Side-chain substitutions in a minibinder against an FeS cluster biogenesis domain-containing protein

The target is an FeS cluster biogenesis domain-containing protein, modelled with this sequence: MVVVKMSDNLFLEVQPEVFKQVPRLKDGFLLTLNDGSNQFSSAEGCCMIGDHFLLVSTQNYIPAYDLTIPCEEATVKTSEYDTTFINGHLVLEVTPSNQTIRLKNESGILDSNVQVYFDSSDAS

The starting minibinder has this sequence: SRLLRRVKRMSPSELARMFREVRRMVEEFFRRNGLPEMSQLQFKRFAYRYFLFLSGNKKAARYILKLIP

Modelled complex:
């Protein structure tokens, strides 16, 4: 029996201004959550109010992040859990007025304050 | 999961009603506590926890969330 899904045709577009602000993202990143569900989450992860998407700048293979999100601009990976919270044509962009990174899709803004984490062990 | 089977039998209007009720609950919480406008991620995180509590099953909760329009 096949579980019916609404849509999961994911692909990601990254606006050039995002790379200007965070150049390391061009080298590959994970799309995940800053919600305490992974080793990259901040200690401030408390409940649903503080949750944001998290871009983890890394070239390391991390087994939980084995799903590739189609993206012409960079190699982007995610996890099965993280796909729960995204769908459709995703766009990462910088909000000009305050220089924050936001993530949106066809339905609107998913998160207006996307966070970035730099994995220090990239050389490994 | 009994919740998952029930949800799969719901008409589009029944599903819409269920999601409106969940959204109303979260919006009221935000309003009563003077919190900023709820982001879509915040809504989806609440909904995920709510359906996980009701179903006891991570796969069921994820399936139901994928039905949110």
């Amino acid at each position: 029996m096949v579980v019916v899904k609404m849509s999961d045709n994911l692909f990601l577009e990254v606006q050039p201004e995002v790379f200007k602000q965070v150049p390391r993202l061009k080298d590959g990143f994970l799309l995940t959550l800053n919600d305490g569900s992974n080793q990259f989450s901040s200690a401030e992860g408390c409940c649903m109010i503080g949750d944001h998407f998290l871009l983890v700048s890394t070239q390391n293979y991390i087994p939980a992040y084995d799903l590739t999100i189609p993206c012409e601009e960079a190699t982007v990976k995610t996890s099965e859990y993280d796909t729960t919270f995204i769908n459709g044509h995703l766009v990462l962009e910088v909000t000009p007025s305050n220089q924050t990174i936001r993530l949106k899709n066809e339905s609107g803004i998913l998160d207006s304050n996307v966070q970035v984490y730099f994995d220090s062990s990239d050389a490994s | 999961s009994r919740l998952l089977r029930r949800v799969k039998r719901m008409s589009p209007s029944e599903l819409a009603r269920m999601f409106r009720e969940v959204r109303r609950m979260v919006e009221e919480f935000f309003r009563r506590n003077g919190l900023p406008e709820m982001s879509q991620l915040q809504f989806k995180r609440f909904a995920y926890r709510y359906f996980l509590f009701l179903s006891g099953n991570k796969k069921a909760a994820r399936y139901i969330l994928k039905l949110i329009p």

Every structure and every verdict on binding here comes from a computed prediction of the interface, not from a measurement.

What happens with valine in place of Leu35, in a loop of the binder? Computed binding goes up, and this mutant becomes the best design so far. Leucine rests against the target's Ile49, whereas valine only grazes it. Meanwhile the binder's Phe30 gains contact with Ile49, and its Arg45 loses contact with the target's Leu33. The shorter side chain may leave room for the Phe30 ring.

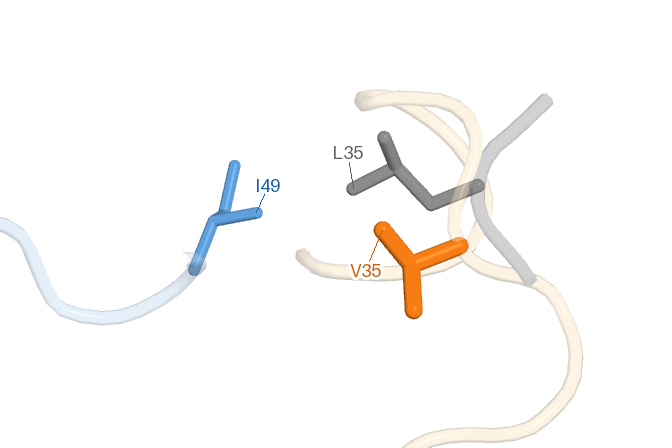
Valine (orange) in place of Leu35 (gray), with the target's Ile49 (blue). Each close-up shows one of several predicted models, with close polar atoms joined by dashes; some don't hold up in repeat predictions, and the text doesn't count them.

How does leucine fare in place of Arg45, in the binder's third helix? The mutant is predicted to bind far more weakly. Arginine forms salt bridges with the target's Asp35 and Asp51, hydrogen-bonds to Tyr81 and lies against Phe85. Leucine offers neither the charge nor the hydrogen bond, which probably explains why the binder can no longer be placed reliably.

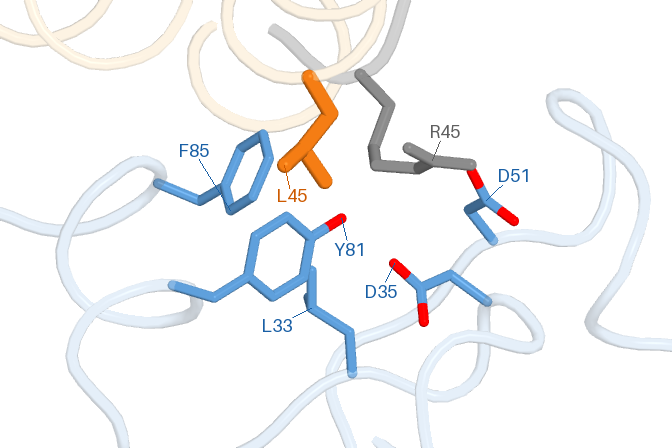
Leucine in place of Arg45, laid onto the earlier design's pose, with the target's Asp35, Asp51 and Tyr81.

And threonine in place of Tyr48, one turn along that helix? This is computed to be very unfavorable. The tyrosine ring lies against two aromatic target residues, Tyr81 and Phe85. Threonine is presumably too small to cover them, and the modelled complex becomes uncertain.

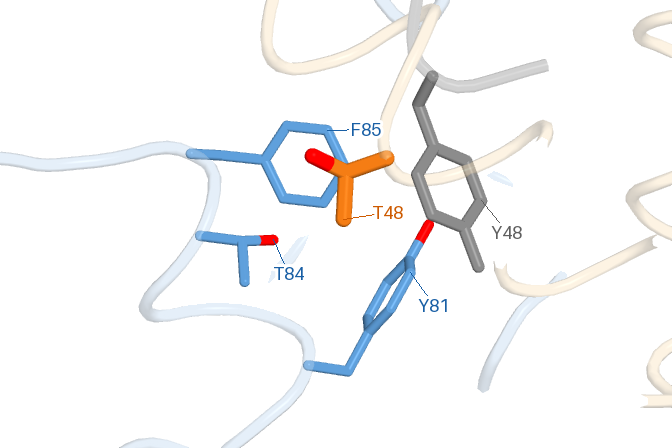
Threonine in place of Tyr48, with the target's Tyr81, Thr84 and Phe85.

What should we expect from alanine in place of Arg62, in the binder's fourth helix? Computed binding stays about level, and the substitution is not kept. Arginine makes a salt bridge with the target's Glu80 and hydrogen bonds to that residue's backbone and to Thr84, while alanine just brushes Thr84. Those polar links seem to bring little net benefit, perhaps because water competes for them.

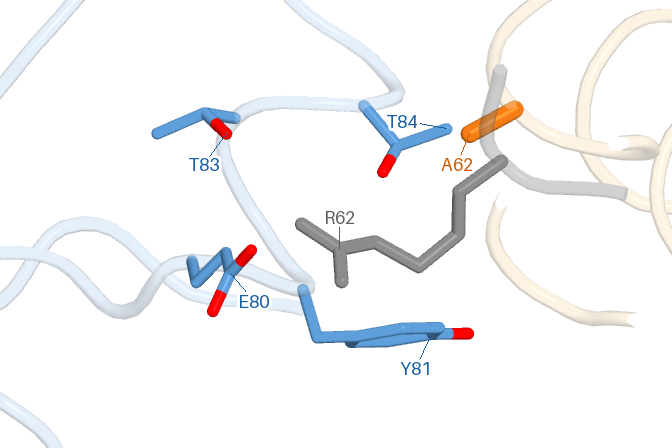
Alanine in place of Arg62, with the target's Glu80 and Thr84.

Does methionine in place of Asn33, in the binder's second helix, make a difference? Predicted binding is essentially unchanged, so asparagine stays. Both side chains lean on the target's Ile49, and making this contact more hydrophobic brings no evident advantage.

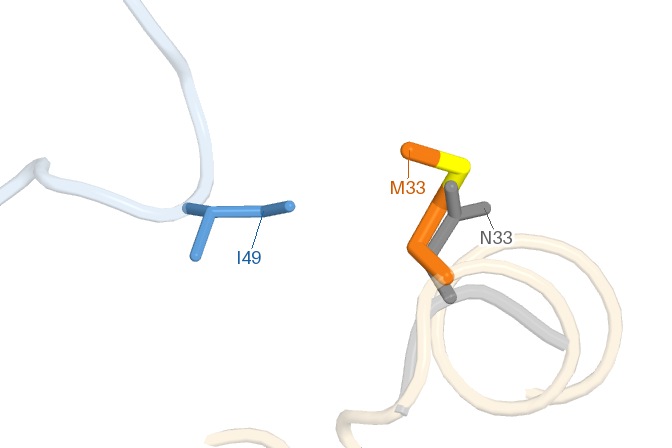
Methionine in place of Asn33, with the target's Ile49.

What about lysine in place of Leu41, in the binder's third helix? It is predicted to destabilize the complex severely. Leucine nestles among the target's Leu33, His52, Phe53, Phe85 and Asp111, and its backbone hydrogen-bonds to that of Leu110. Lysine yields no dependable arrangement, likely because burying a charge in this largely nonpolar pocket is costly.

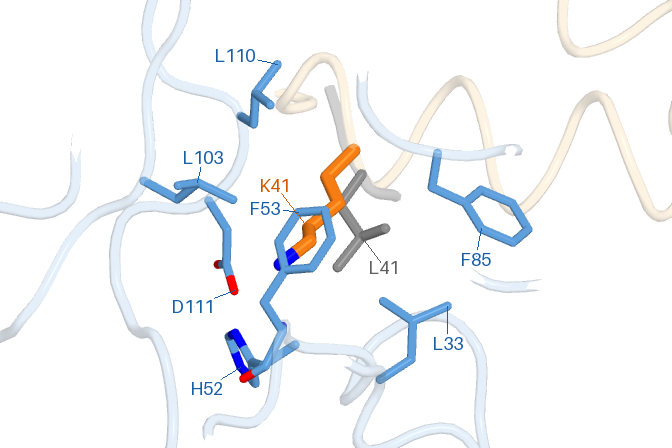
Lysine in place of Leu41, laid onto the earlier design's pose, with the target's Leu33, Phe53 and Phe85.

How does the binder respond to glycine in place of Leu41? Computed binding drops steeply, and the model cannot settle on a bound position. With no side chain, glycine would leave the same pocket empty, and its flexibility may also loosen the helix.

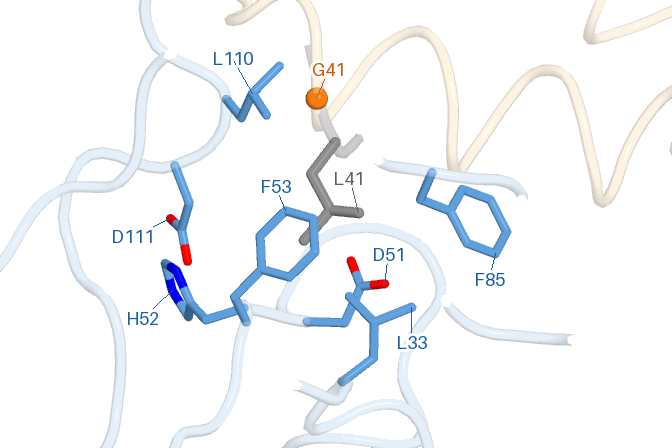
Glycine in place of Leu41, with the target's Leu33, His52, Phe53 and Phe85.

What does tyrosine do in place of Phe30, in the binder's second helix? It is computed to be roughly neutral and is not adopted. The ring keeps its contact with the target's Ile49, and adds both packing against Met48 and a hydrogen bond to its backbone. The cost of stripping water from the hydroxyl may cancel those gains.

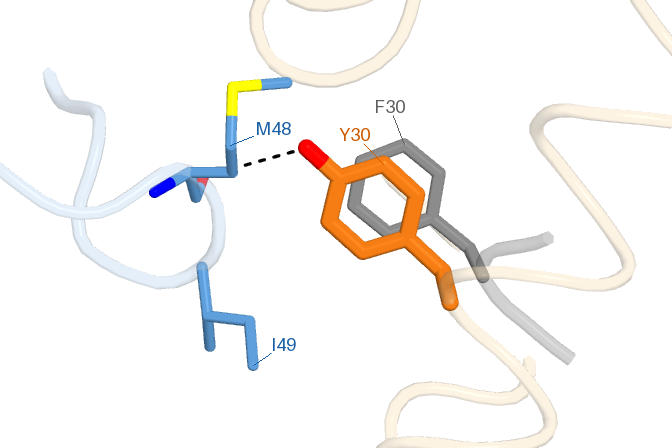
Tyrosine in place of Phe30, with the target's Met48 and Ile49.

And valine in place of Phe30? This substitution is expected to hurt. Unlike phenylalanine, valine here has no lasting contact with the target. The binder's Val35 now packs against the target's Ile49, but apparently cannot make up for the reach of an aromatic ring.

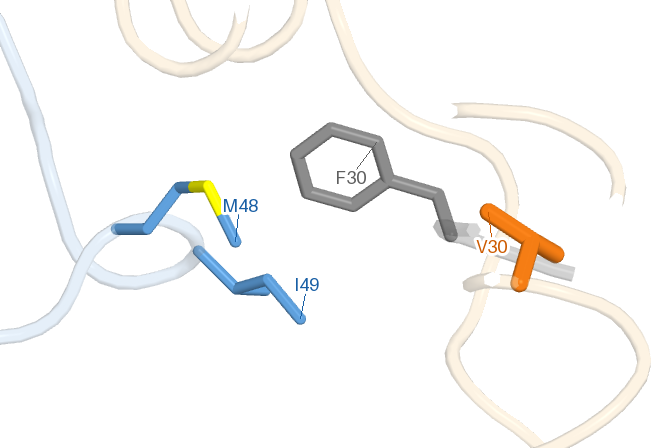
Valine in place of Phe30, with the target's Met48 and Ile49.

Back in the third helix, what comes of asparagine in place of Leu41? Much weaker binding is predicted, with no trustworthy placement of the binder. Asparagine is not far from leucine in size and shape, so the likely trouble is its polar amide among the target's Leu33, Phe53 and Phe85.

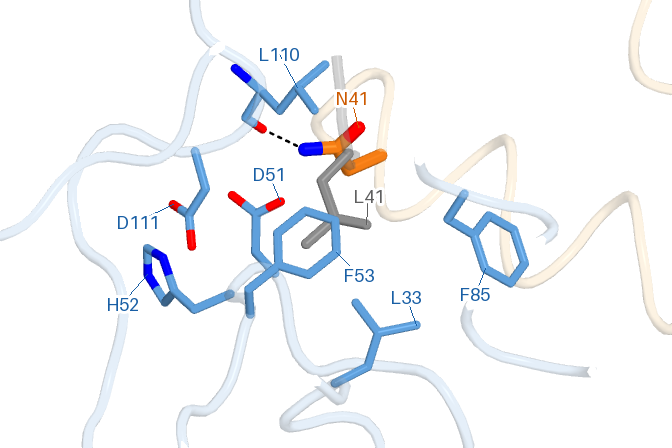
Asparagine in place of Leu41, with the target's Leu33, Phe53 and Phe85.

How does methionine fare in place of Arg62, in the fourth helix? It is predicted to stabilize the complex, and it joins Val35 in the best design so far. Methionine gives up arginine's salt bridge and hydrogen bonds but lies along the target's Glu80 and Thr84. Since alanine only breaks even, the gain plausibly comes from a long, flexible, nonpolar chain covering this surface.

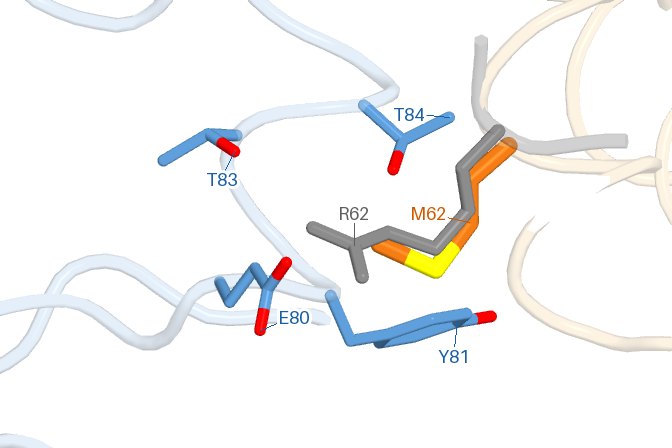
Methionine in place of Arg62, with the target's Glu80 and Thr84.

What happens with valine in place of the binder's Leu41? Computed binding goes down sharply, and the bound arrangement is left in doubt. Valine is hydrophobic, but it is shorter and branches nearer the backbone, so it probably cannot reach into the pocket lined by the target's Leu33 and Phe53.

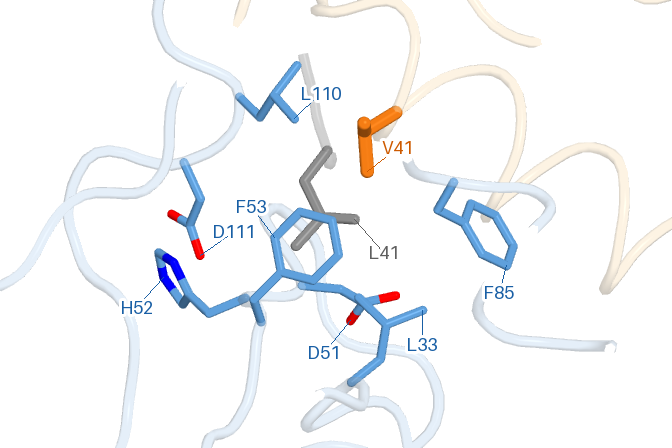
Valine in place of Leu41, with the target's Leu33, His52, Phe53 and Phe85.

What about isoleucine in place of the binder's Met62? It is expected to hurt badly. Methionine lies against the target's Glu80 and Thr84, but the mutant gives no reliable structure to compare. Lost packing alone seems an unlikely cause, because alanine is tolerated here. Isoleucine's branch next to the backbone may instead crowd this spot.

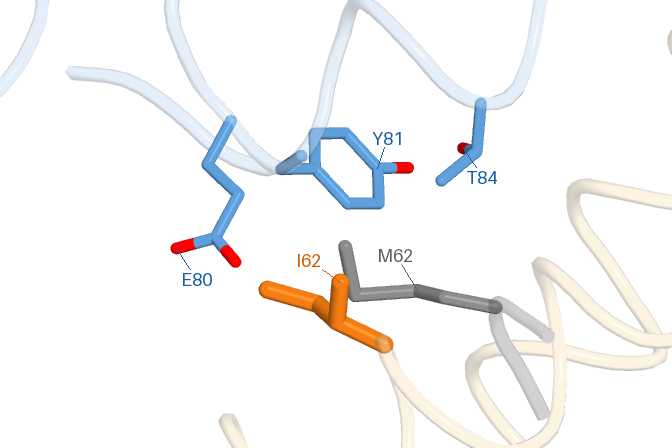
Isoleucine in place of Met62, with the target's Glu80, Tyr81 and Thr84.

One turn along the fourth helix, what does glutamine do in place of Leu65? The change is computed to be highly unfavorable. Leucine sits against the target's Thr84 and Phe85, and with glutamine the binder finds no convincing position. A polar amide is probably a poor partner for the methyl group and ring on this patch.

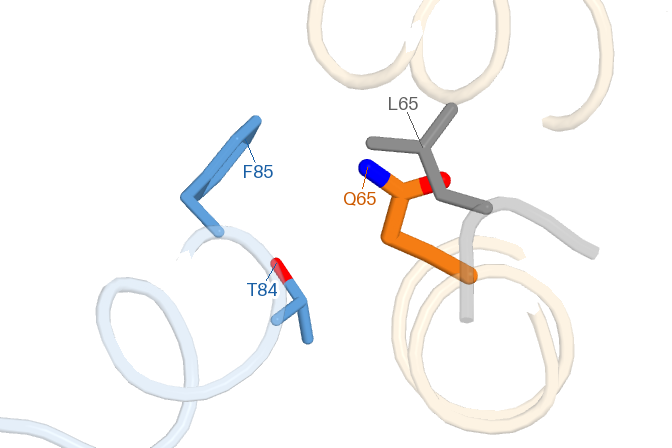
Glutamine in place of Leu65, with the target's Thr84 and Phe85.

And serine in place of the neighboring Lys66? This mutant is predicted to bind more weakly. Lysine only skims the target's Thr83 and Thr84, but serine keeps no consistent contact, and the binder's Met62 also loses its packing against Thr84. A residue at the rim may thus matter through its effect on a neighbor.

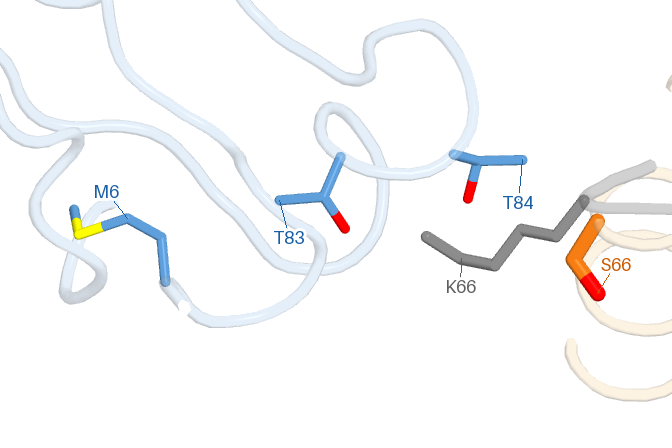
Serine in place of Lys66, with the target's Met6, Thr83 and Thr84.

What should we expect from valine in place of the binder's Leu65? The mutant is predicted to bind more tightly and becomes the best design so far. Valine keeps the contact with the target's Thr84 and gives up Phe85, while the binder's Lys66 now settles against Thr84. A smaller side chain that is still nonpolar may let the helix sit closer.

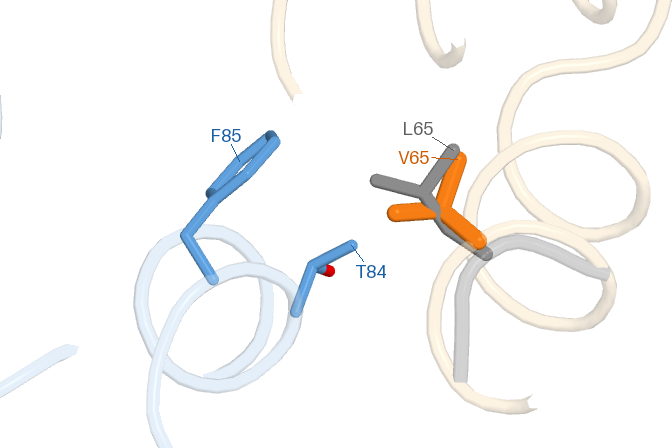
Valine in place of Leu65, with the target's Thr84 and Phe85.

How does the binder respond to glutamate in place of Leu41? This is predicted to destabilize the complex greatly, and no credible fit emerges. Glutamate would bring a negative charge into the mostly hydrophobic pocket, where the target's Asp111 might also repel it.

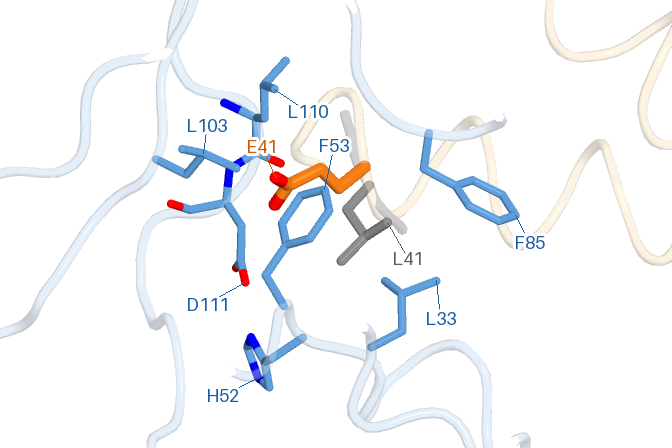
Glutamate in place of Leu41, laid onto the earlier design's pose, with the target's Phe53, Phe85 and Asp111.

Does alanine in place of Val26, in the binder's second helix, make a difference? It is expected to help, and it is kept. Neither side chain has a persistent contact with the target, so contacts do not explain the gain. Alanine favors helices more than valine does and might act through the binder's own fold.

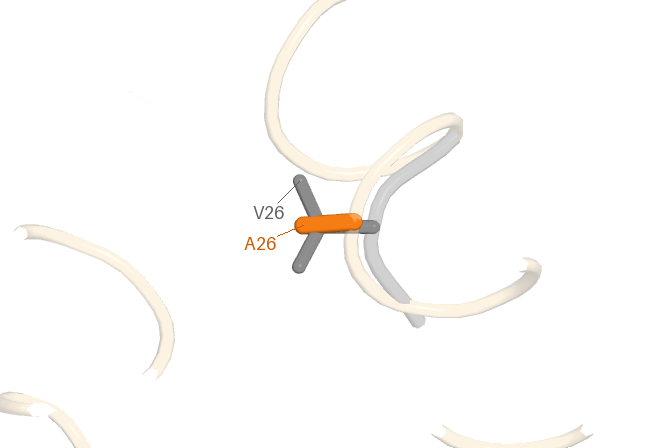
Alanine in place of Val26, with no target residue near enough to be drawn.

The best design overall carries alanine in place of Val26, valine in place of Leu35, methionine in place of Arg62 and valine in place of Leu65. It is predicted to bind far more tightly than the starting design, and its interface is modelled with confidence.

Its sequence is: SRLLRRVKRMSPSELARMFREVRRMAEEFFRRNGVPEMSQLQFKRFAYRYFLFLSGNKKAAMYIVKLIP

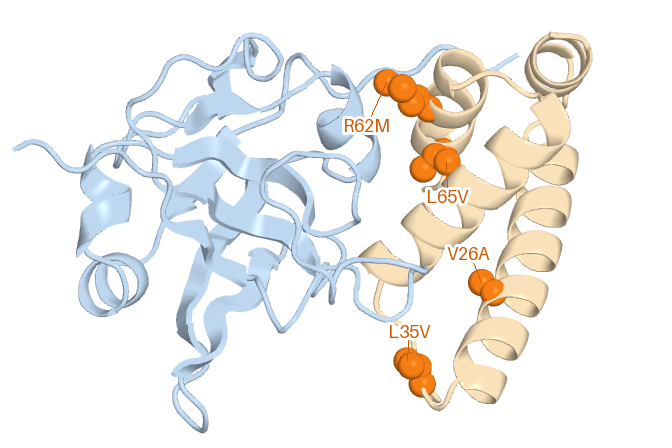
The whole final complex, with the target in pale blue, the binder in pale orange and the side chains that differ from the start as orange spheres.

What, then, does this target want from a binder? The predictions favor three anchors on the third helix: leucine at 41 for the pocket around the target's Leu33, Phe53 and Phe85, arginine at 45 for its Asp35 and Asp51, and tyrosine at 48 for its Tyr81 and Phe85. Around these, they favor an aromatic ring at binder position 30 against the target's Ile49, valine at 35 and alanine at 26. On the fourth helix, they prefer flexible methionine at 62, compact valine at 65 and long lysine at 66, all meeting the target's Thr84.

The predictions argue against charged, polar or shorter side chains at 41, losing the arginine at 45, and shrinking the residues at 30, 48 or 66. They also disfavor isoleucine at 62 and a polar amide at 65. Hydrogen bonds at 30 or 62 bring little predicted benefit, so shape and fit appear to be the better guide at those positions.